# Designing a minibinder against a Tox-REase-5 domain protein

The surface this binder covers is a cluster of phenylalanines, bordered by lysines on one side and by arginine, proline and small polar residues on another. It belongs to a Tox-REase-5 domain-containing protein from Providencia rustigianii, and the sequence shown may be just one domain.

Target sequence: MPCIVPHQNDITNTRTPNAYAYQARICNTQIRTVDTPTGQLKYIDEWKCTIPVPTRTTNPLVEFDGWKPDECNFIETKDNFDFAFDKDGRVKSFFSKGGKPLKQASEQNWLCEFPLKKKSYSDWHFSQKNMYLFCTEIFQSLPQIRTHHTT

Starting minibinder, 67 residues: MTEQEEIVKEVIEVIIEILKDVPNGPQLVKDATYQLYDILLGGYSEEEFLERVLELIEEVVDIKERQ

Computed backbone of the complex, before any changes:
């Protein structure tokens, strides 16, 4: 699919290294480390769609963690979100509106539903059950987003 | 108490729990609380406020995971 192009993401200074390790495992991609005189640089392979999303202004191209060309499906991964949930599994107030994940899913859904003509899904893999259940609920109105609890 | 102030109180409790067994935890909580109050007083939209709060918590989680 010519609108789906590879993208190399610089994750050297990531705040979430365990999340990128999860991404690499689920997407079957590599985190590459390059030694330089000033330290190590780290990169992970991702994907980008060249069809711009109208709701994005500065960076209109949507990125995906993974891509399955044989199935025409995208992959998104989320790890390390248990801090957003109490011991009863209820979402805490600071995260109750879904935040960045809901925005991201909405953009991917628009892309899959309209310009890609419902031929592709975006499969979201969550390592943690509370985040999986919460996103399954808040993504109900996004028909091209499928959620999976994947340890 | 405003909605944002209630969220700040909740987030302080989250940060305390994350850092309770971390070396230098009390100082790290103090540092994060200062940053959180800067966010509260920054005049941000609700969306930007919540994004900055999440980023701060993610940074705190990263500190704990490196212990």
């Amino acid at each position: 699919m010519p609108c789906i192009v590879p993208h190399q993401n610089d994750i050297t200074n990531t705040r979430t290294p365990n999340a990128y390790a999860y991404q690499a495992r689920i997407c079957n991609t590599q985190i590459r480390t390059v030694d330089t005189p000033t330290g190590q640089l780290k990169y992970i392979d991702e994907w980008k769609c060249t069809i711009p999303v109208p709701t994005r202004t500065t960076n209109p191209l949507v990125e995906f963690d993974g891509w399955k060309p044989d199935e025409c499906n995208f992959i998104e991964t989320k790890d390390n979100f248990d801090f957003a949930f109490d011991k009863d599994g209820r979402v805490k107030s600071f995260f109750s509106k879904g935040g960045k994940p809901l925005k991201q899913a909405s953009e991917q859904n628009w892309l899959c539903e309209f310009p890609l003509k419902k031929k592709s899904y975006s499969d979201w893999h969550f390592s943690q059950k509370n985040m999986y259940l919460f996103c399954t609920e808040i993504f109900q109105s996004l028909p091209q987003i499928r959620t999976h609890h994947t340890t | 108490m405003t909605e944002q102030e209630e969220i700040v109180k909740e987030v302080i409790e989250v940060i305390i729990e994350i850092l309770k067994d971390v070396p230098n935890g009390p100082q790290l909580v103090k540092d994060a609380t200062y940053q959180l109050y800067d966010i509260l007083l920054g005049g941000y939209s609700e969306e930007e406020f919540l994004e900055r709060v999440l980023e701060l918590i993610e940074e705190v989680v990263d500190i704990k995971e490196r212990q």

The binder's first helix lies against target Lys92, Ser93 and Phe94, while its third runs from target Lys103 past Phe83 to Arg15 and Pro17. Each trial mutates the running best, which begins as this design. All structures and binding effects here are computed, and none are measured.

1. With E47K installed, the binder is predicted to be far inferior. Binder Glu47 forms a salt bridge with target Lys103, and the mutation replaces that pairing with two positive charges. Repulsion is a plausible cause, though the variant has no reliable bound structure to inspect.

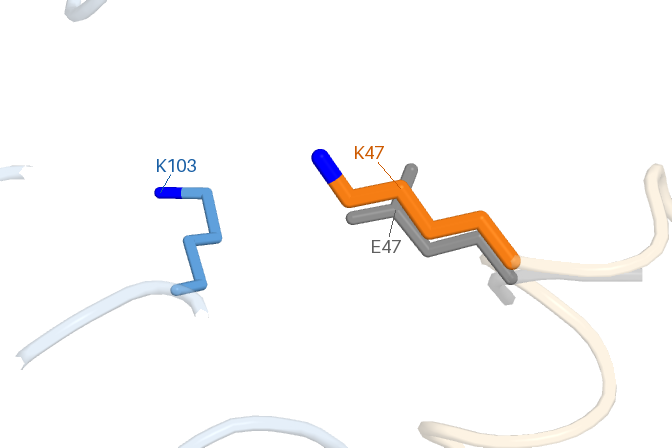
E47K beside target Lys103, with the old side chain in gray, the new one in orange and target residues in blue. These views use one predicted model apiece and draw its polar contacts as dashes; some don't hold up in repeat predictions, and the text doesn't count them.

2. For D62Y, the prediction is greatly improved binding, making it the running best. Like the aspartate before it, binder Tyr62 rests against target Arg15 and Pro17, but its broad ring probably covers them better. Elsewhere, binder Glu3 gains a salt bridge to target Lys97, which binder Leu50 also reaches. The Glu47 bridge disappears, suggesting that its loss alone does not explain trial 1.

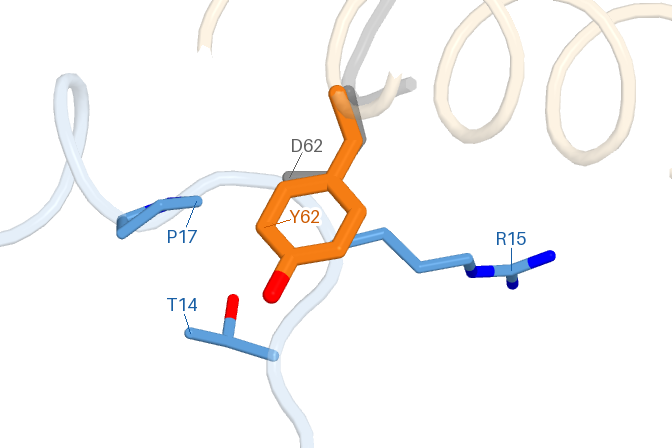
D62Y with target Thr14, Arg15 and Pro17.

3. Variant E10L brings a large predicted loss of affinity. Binder Glu10 lies against target Lys92 and Ser93 and hydrogen-bonds to the backbone of Ser93 and Phe94. A leucine side chain cannot make those bonds, which may be why the variant fails to dock convincingly.

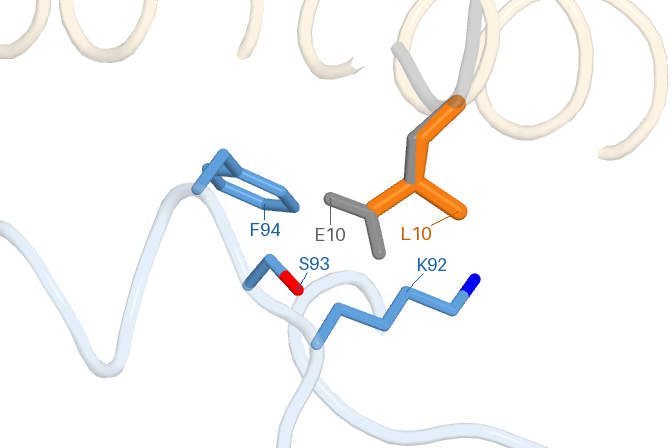
E10L laid onto the earlier design's pose, with target Lys92, Ser93 and Phe94.

4. If Y62H is tested, it is expected to come out far behind the running best. Histidine keeps the contacts with target Arg15 and Pro17 and even adds a hydrogen bond to the Arg15 backbone. Tyrosine's larger ring seems to be worth more here than that bond.

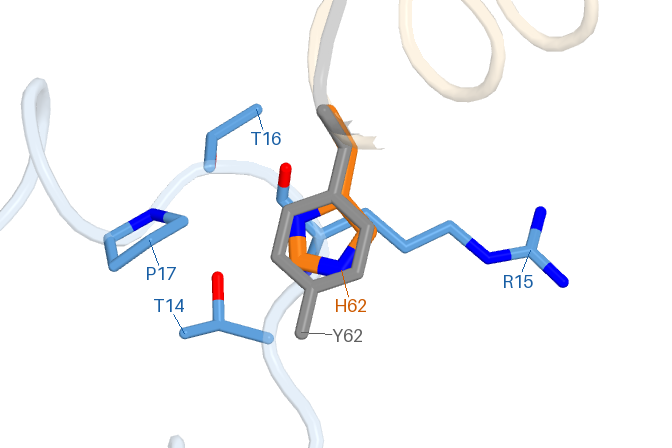
Y62H with target Thr14, Arg15, Thr16 and Pro17.

5. The computed consequence of E55Y is much weaker binding. Binder Glu55 has no lasting contact with the target, whereas tyrosine leans on target Arg15 and hydrogen-bonds to it. Meanwhile, binder Glu3 and Leu50 let go of target Lys97, so the local gain may come at the expense of the wider fit.

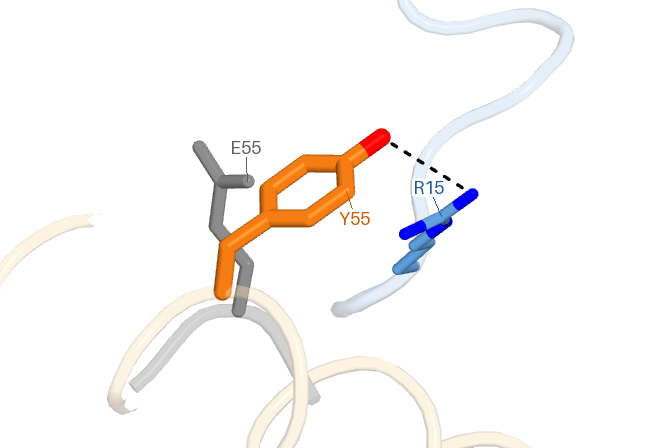
E55Y with target Arg15.

6. With E3Q + E65L installed, the design is predicted to be a far poorer binder, with no dependable placement on the target. Glutamine lacks the charge that pairs binder Glu3 with target Lys97, and leucine cannot reproduce the hydrogen bonds from binder Glu65 to target Asn18 and Asn80. Either loss, or both, could be responsible.

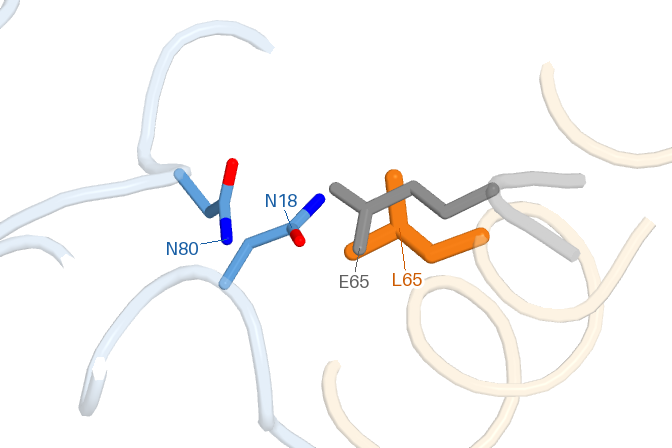
E65L with target Asn18 and Asn80.

7. For L50F, the prediction is improved binding, and the mutation joins D62Y in the running best. Phenylalanine keeps leucine's contacts with target Phe94 and Lys97 and extends to Gly98, where the lack of a side chain plausibly leaves room for a ring. Binder Glu51 also gains a salt bridge to target Lys100, while binder Leu54 shifts from target Phe83 to Phe94.

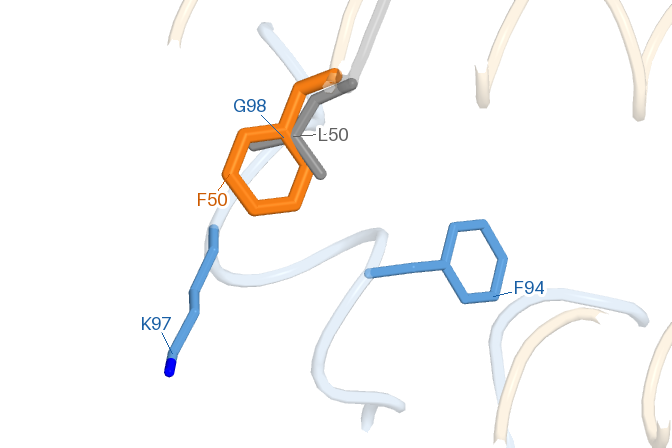
L50F with target Phe94, Lys97 and Gly98.

8. Variant E58F leaves predicted affinity about level and is not kept. Binder Glu58 touches target Thr16, and phenylalanine adds target Phe81 and Phe83. Extra aromatic packing looks attractive, and the contacts do not explain why it brings no clear benefit.

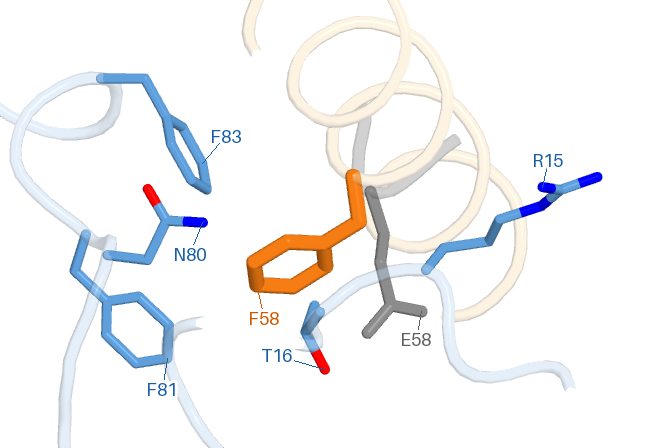
E58F with target Arg15, Thr16, Asn80, Phe81 and Phe83.

9. If F50A is tested, it is expected to fall far behind the running best. Alanine no longer holds against target Phe94, Lys97 or Gly98, and new salt bridges from binder Glu46 and Glu47 do not compensate. The order of alanine, leucine and phenylalanine suggests that this spot rewards hydrophobic bulk.

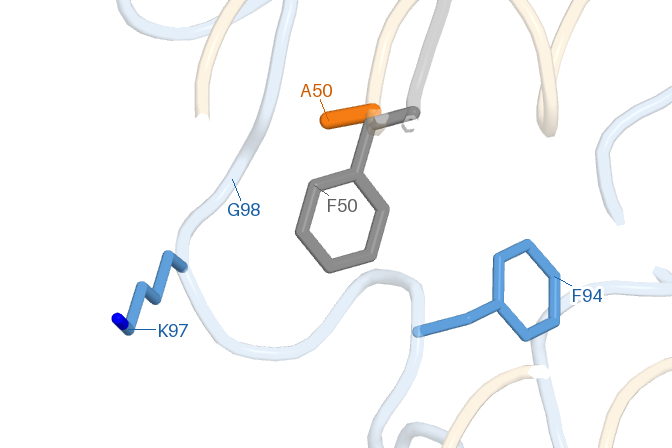
F50A with target Phe94, Lys97 and Gly98.

10. The predicted consequence of E10V is sharply weakened binding, with no trustworthy bound arrangement. Valine, like leucine, has no side-chain oxygen to accept hydrogen bonds from the backbone of target Ser93 and Phe94. Nonpolar residues of different sizes fare alike, which points to the importance of the binder's carboxylate.

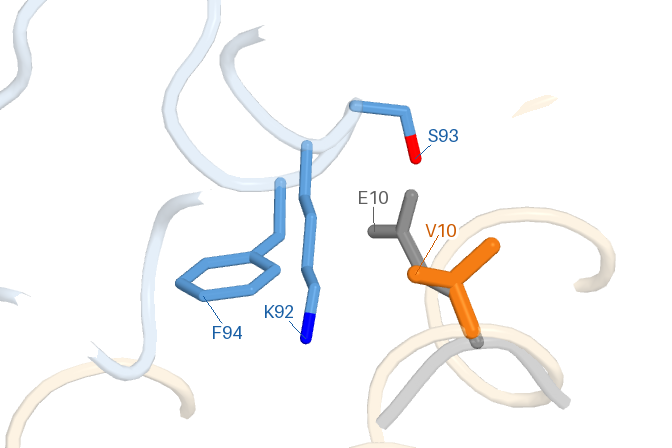
E10V with target Lys92, Ser93 and Phe94.

11. With I7F + L54F installed, the binder is modelled as inferior. Binder Phe7 keeps isoleucine's contacts with target Ser93 and Phe94, and binder Phe54 reaches beyond target Phe94 to Phe95, Gly98 and Gly99. However, binder Glu3 loses target Lys97, and binder Glu10 loses target Lys92. The added bulk may displace the first helix, though neither mutation can be singled out.

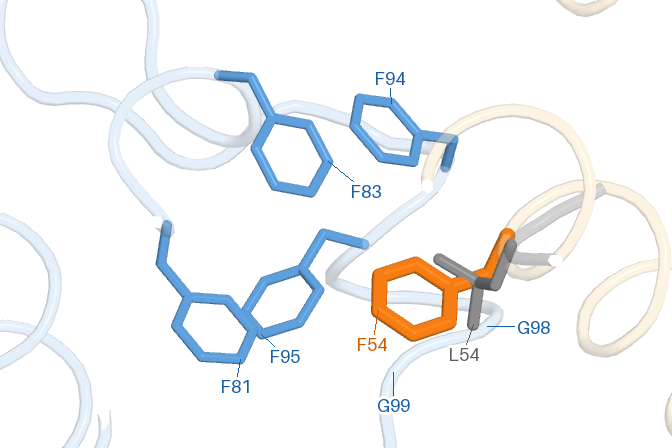
L54F with target Phe81, Phe83, Phe94, Phe95, Gly98 and Gly99.

12. For V14L + L54E, the prediction is much weaker binding, and the complex has no settled geometry. In the running best, binder Val14 meets target Lys92 and binder Leu54 meets target Phe94. Burying a glutamate among aromatic rings is probably costly, but the larger residue at position 14 may also contribute.

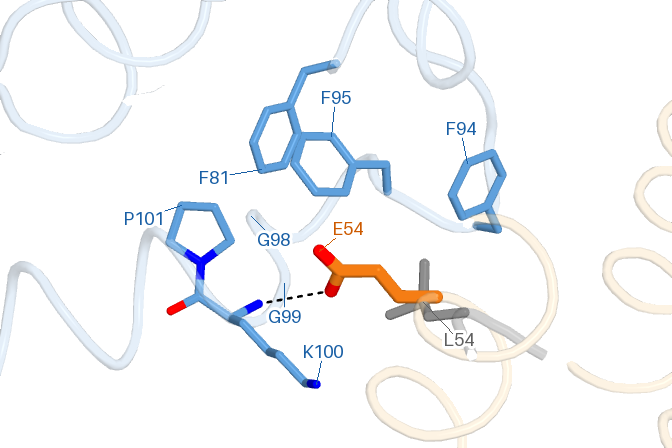
L54E with target residues including Phe81, Phe94, Phe95 and Lys100.

13. Variant E51D + I57A brings a predicted gain in affinity, and both mutations enter the running best. Binder Asp51 only grazes target Lys100, where glutamate forms a salt bridge, and binder Ala57 keeps target Phe83 but gives up Phe94. In exchange, binder Val53 meets target Phe94, binder Leu54 returns to target Phe83, and binder Glu47 again pairs with target Lys103. Shorter side chains may let the helix seat better, though the credit belongs to the pair.

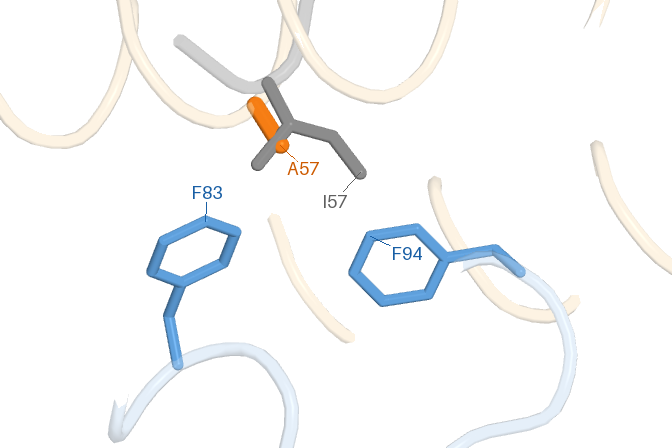
I57A with target Phe83 and Phe94.

14. If E10F + F50Y is tested, it is expected to trail the running best by a wide margin, and no credible docked structure emerges. Binder position 10 loses the group that bonds to the target backbone, while position 50 gains a hydroxyl on the ring facing target Phe94, Lys97 and Gly98. Earlier trials make E10F the likelier cause, leaving the effect of F50Y unknown.

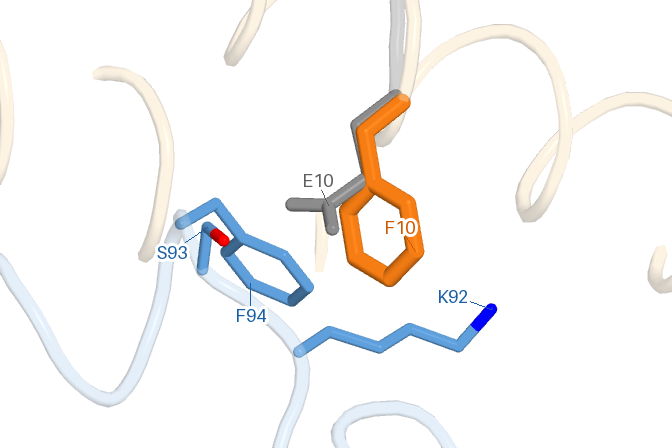
E10F laid onto the earlier design's pose, with target Lys92, Ser93 and Phe94.

15. The computed consequence of E3K + E58R is greatly weakened binding. Binder Lys3 still touches target Lys97, but like charges replace a salt bridge. Binder Arg58 keeps target Thr16 and Phe83, adding Phe81 and a hydrogen bond to the Asp79 backbone. Extra positive charge near a lysine-rich surface may outweigh these gains, although the two effects cannot be separated.

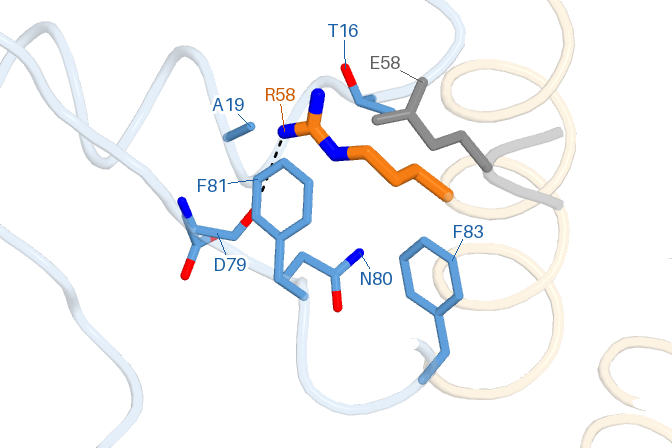
E58R with target residues including Thr16, Asp79, Phe81 and Phe83.

16. With Y62D installed, the binder is predicted to be inferior, so tyrosine stays. Aspartate touches target Thr16 and Pro17 instead of Arg15 and Pro17, and binder Glu58 loses its contact with Thr16. This reversal of trial 2 supports the idea that a broad ring suits the site better than a small acid, even beside an arginine.

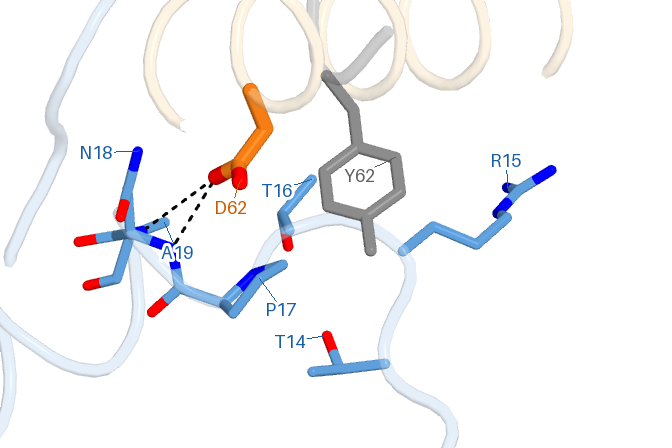
Y62D with target Thr14 through Ala19.

The best design overall carries L50F + E51D + I57A + D62Y. It has a confidently modelled interface and is predicted to bind far better than the starting design.

Final sequence: MTEQEEIVKEVIEVIIEILKDVPNGPQLVKDATYQLYDILLGGYSEEEFFDRVLELAEEVVYIKERQ

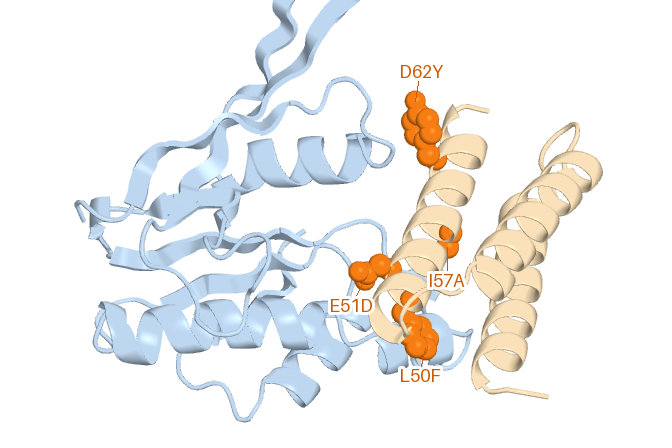
The whole final complex, with the target in pale blue, the binder in pale orange and side chains that differ from the start as orange spheres.

So what does this target want? The predictions favor glutamate at binder position 10 to bond with the backbone of target Ser93 and Phe94, phenylalanine at 50 against target Phe94, Lys97 and Gly98, and tyrosine at 62 across target Arg15 and Pro17. Between them, small or medium nonpolar residues at binder positions 7, 11, 18, 53, 54, 57 and 61 cover the target's phenylalanines. The favored design also has an acidic rim, with binder Glu3, Glu47, Glu59 and Glu65 facing the target's basic and polar residues, though only Glu47 is probed on its own.

The predictions disfavor nonpolar residues at binder position 10, lysine at 47, tyrosine at 55, and smaller side chains at 50 or 62. Paired mutations also caution, less conclusively, against added positive charge and against bulk or charge at 54. New contacts are best judged by what happens to the rest of the interface.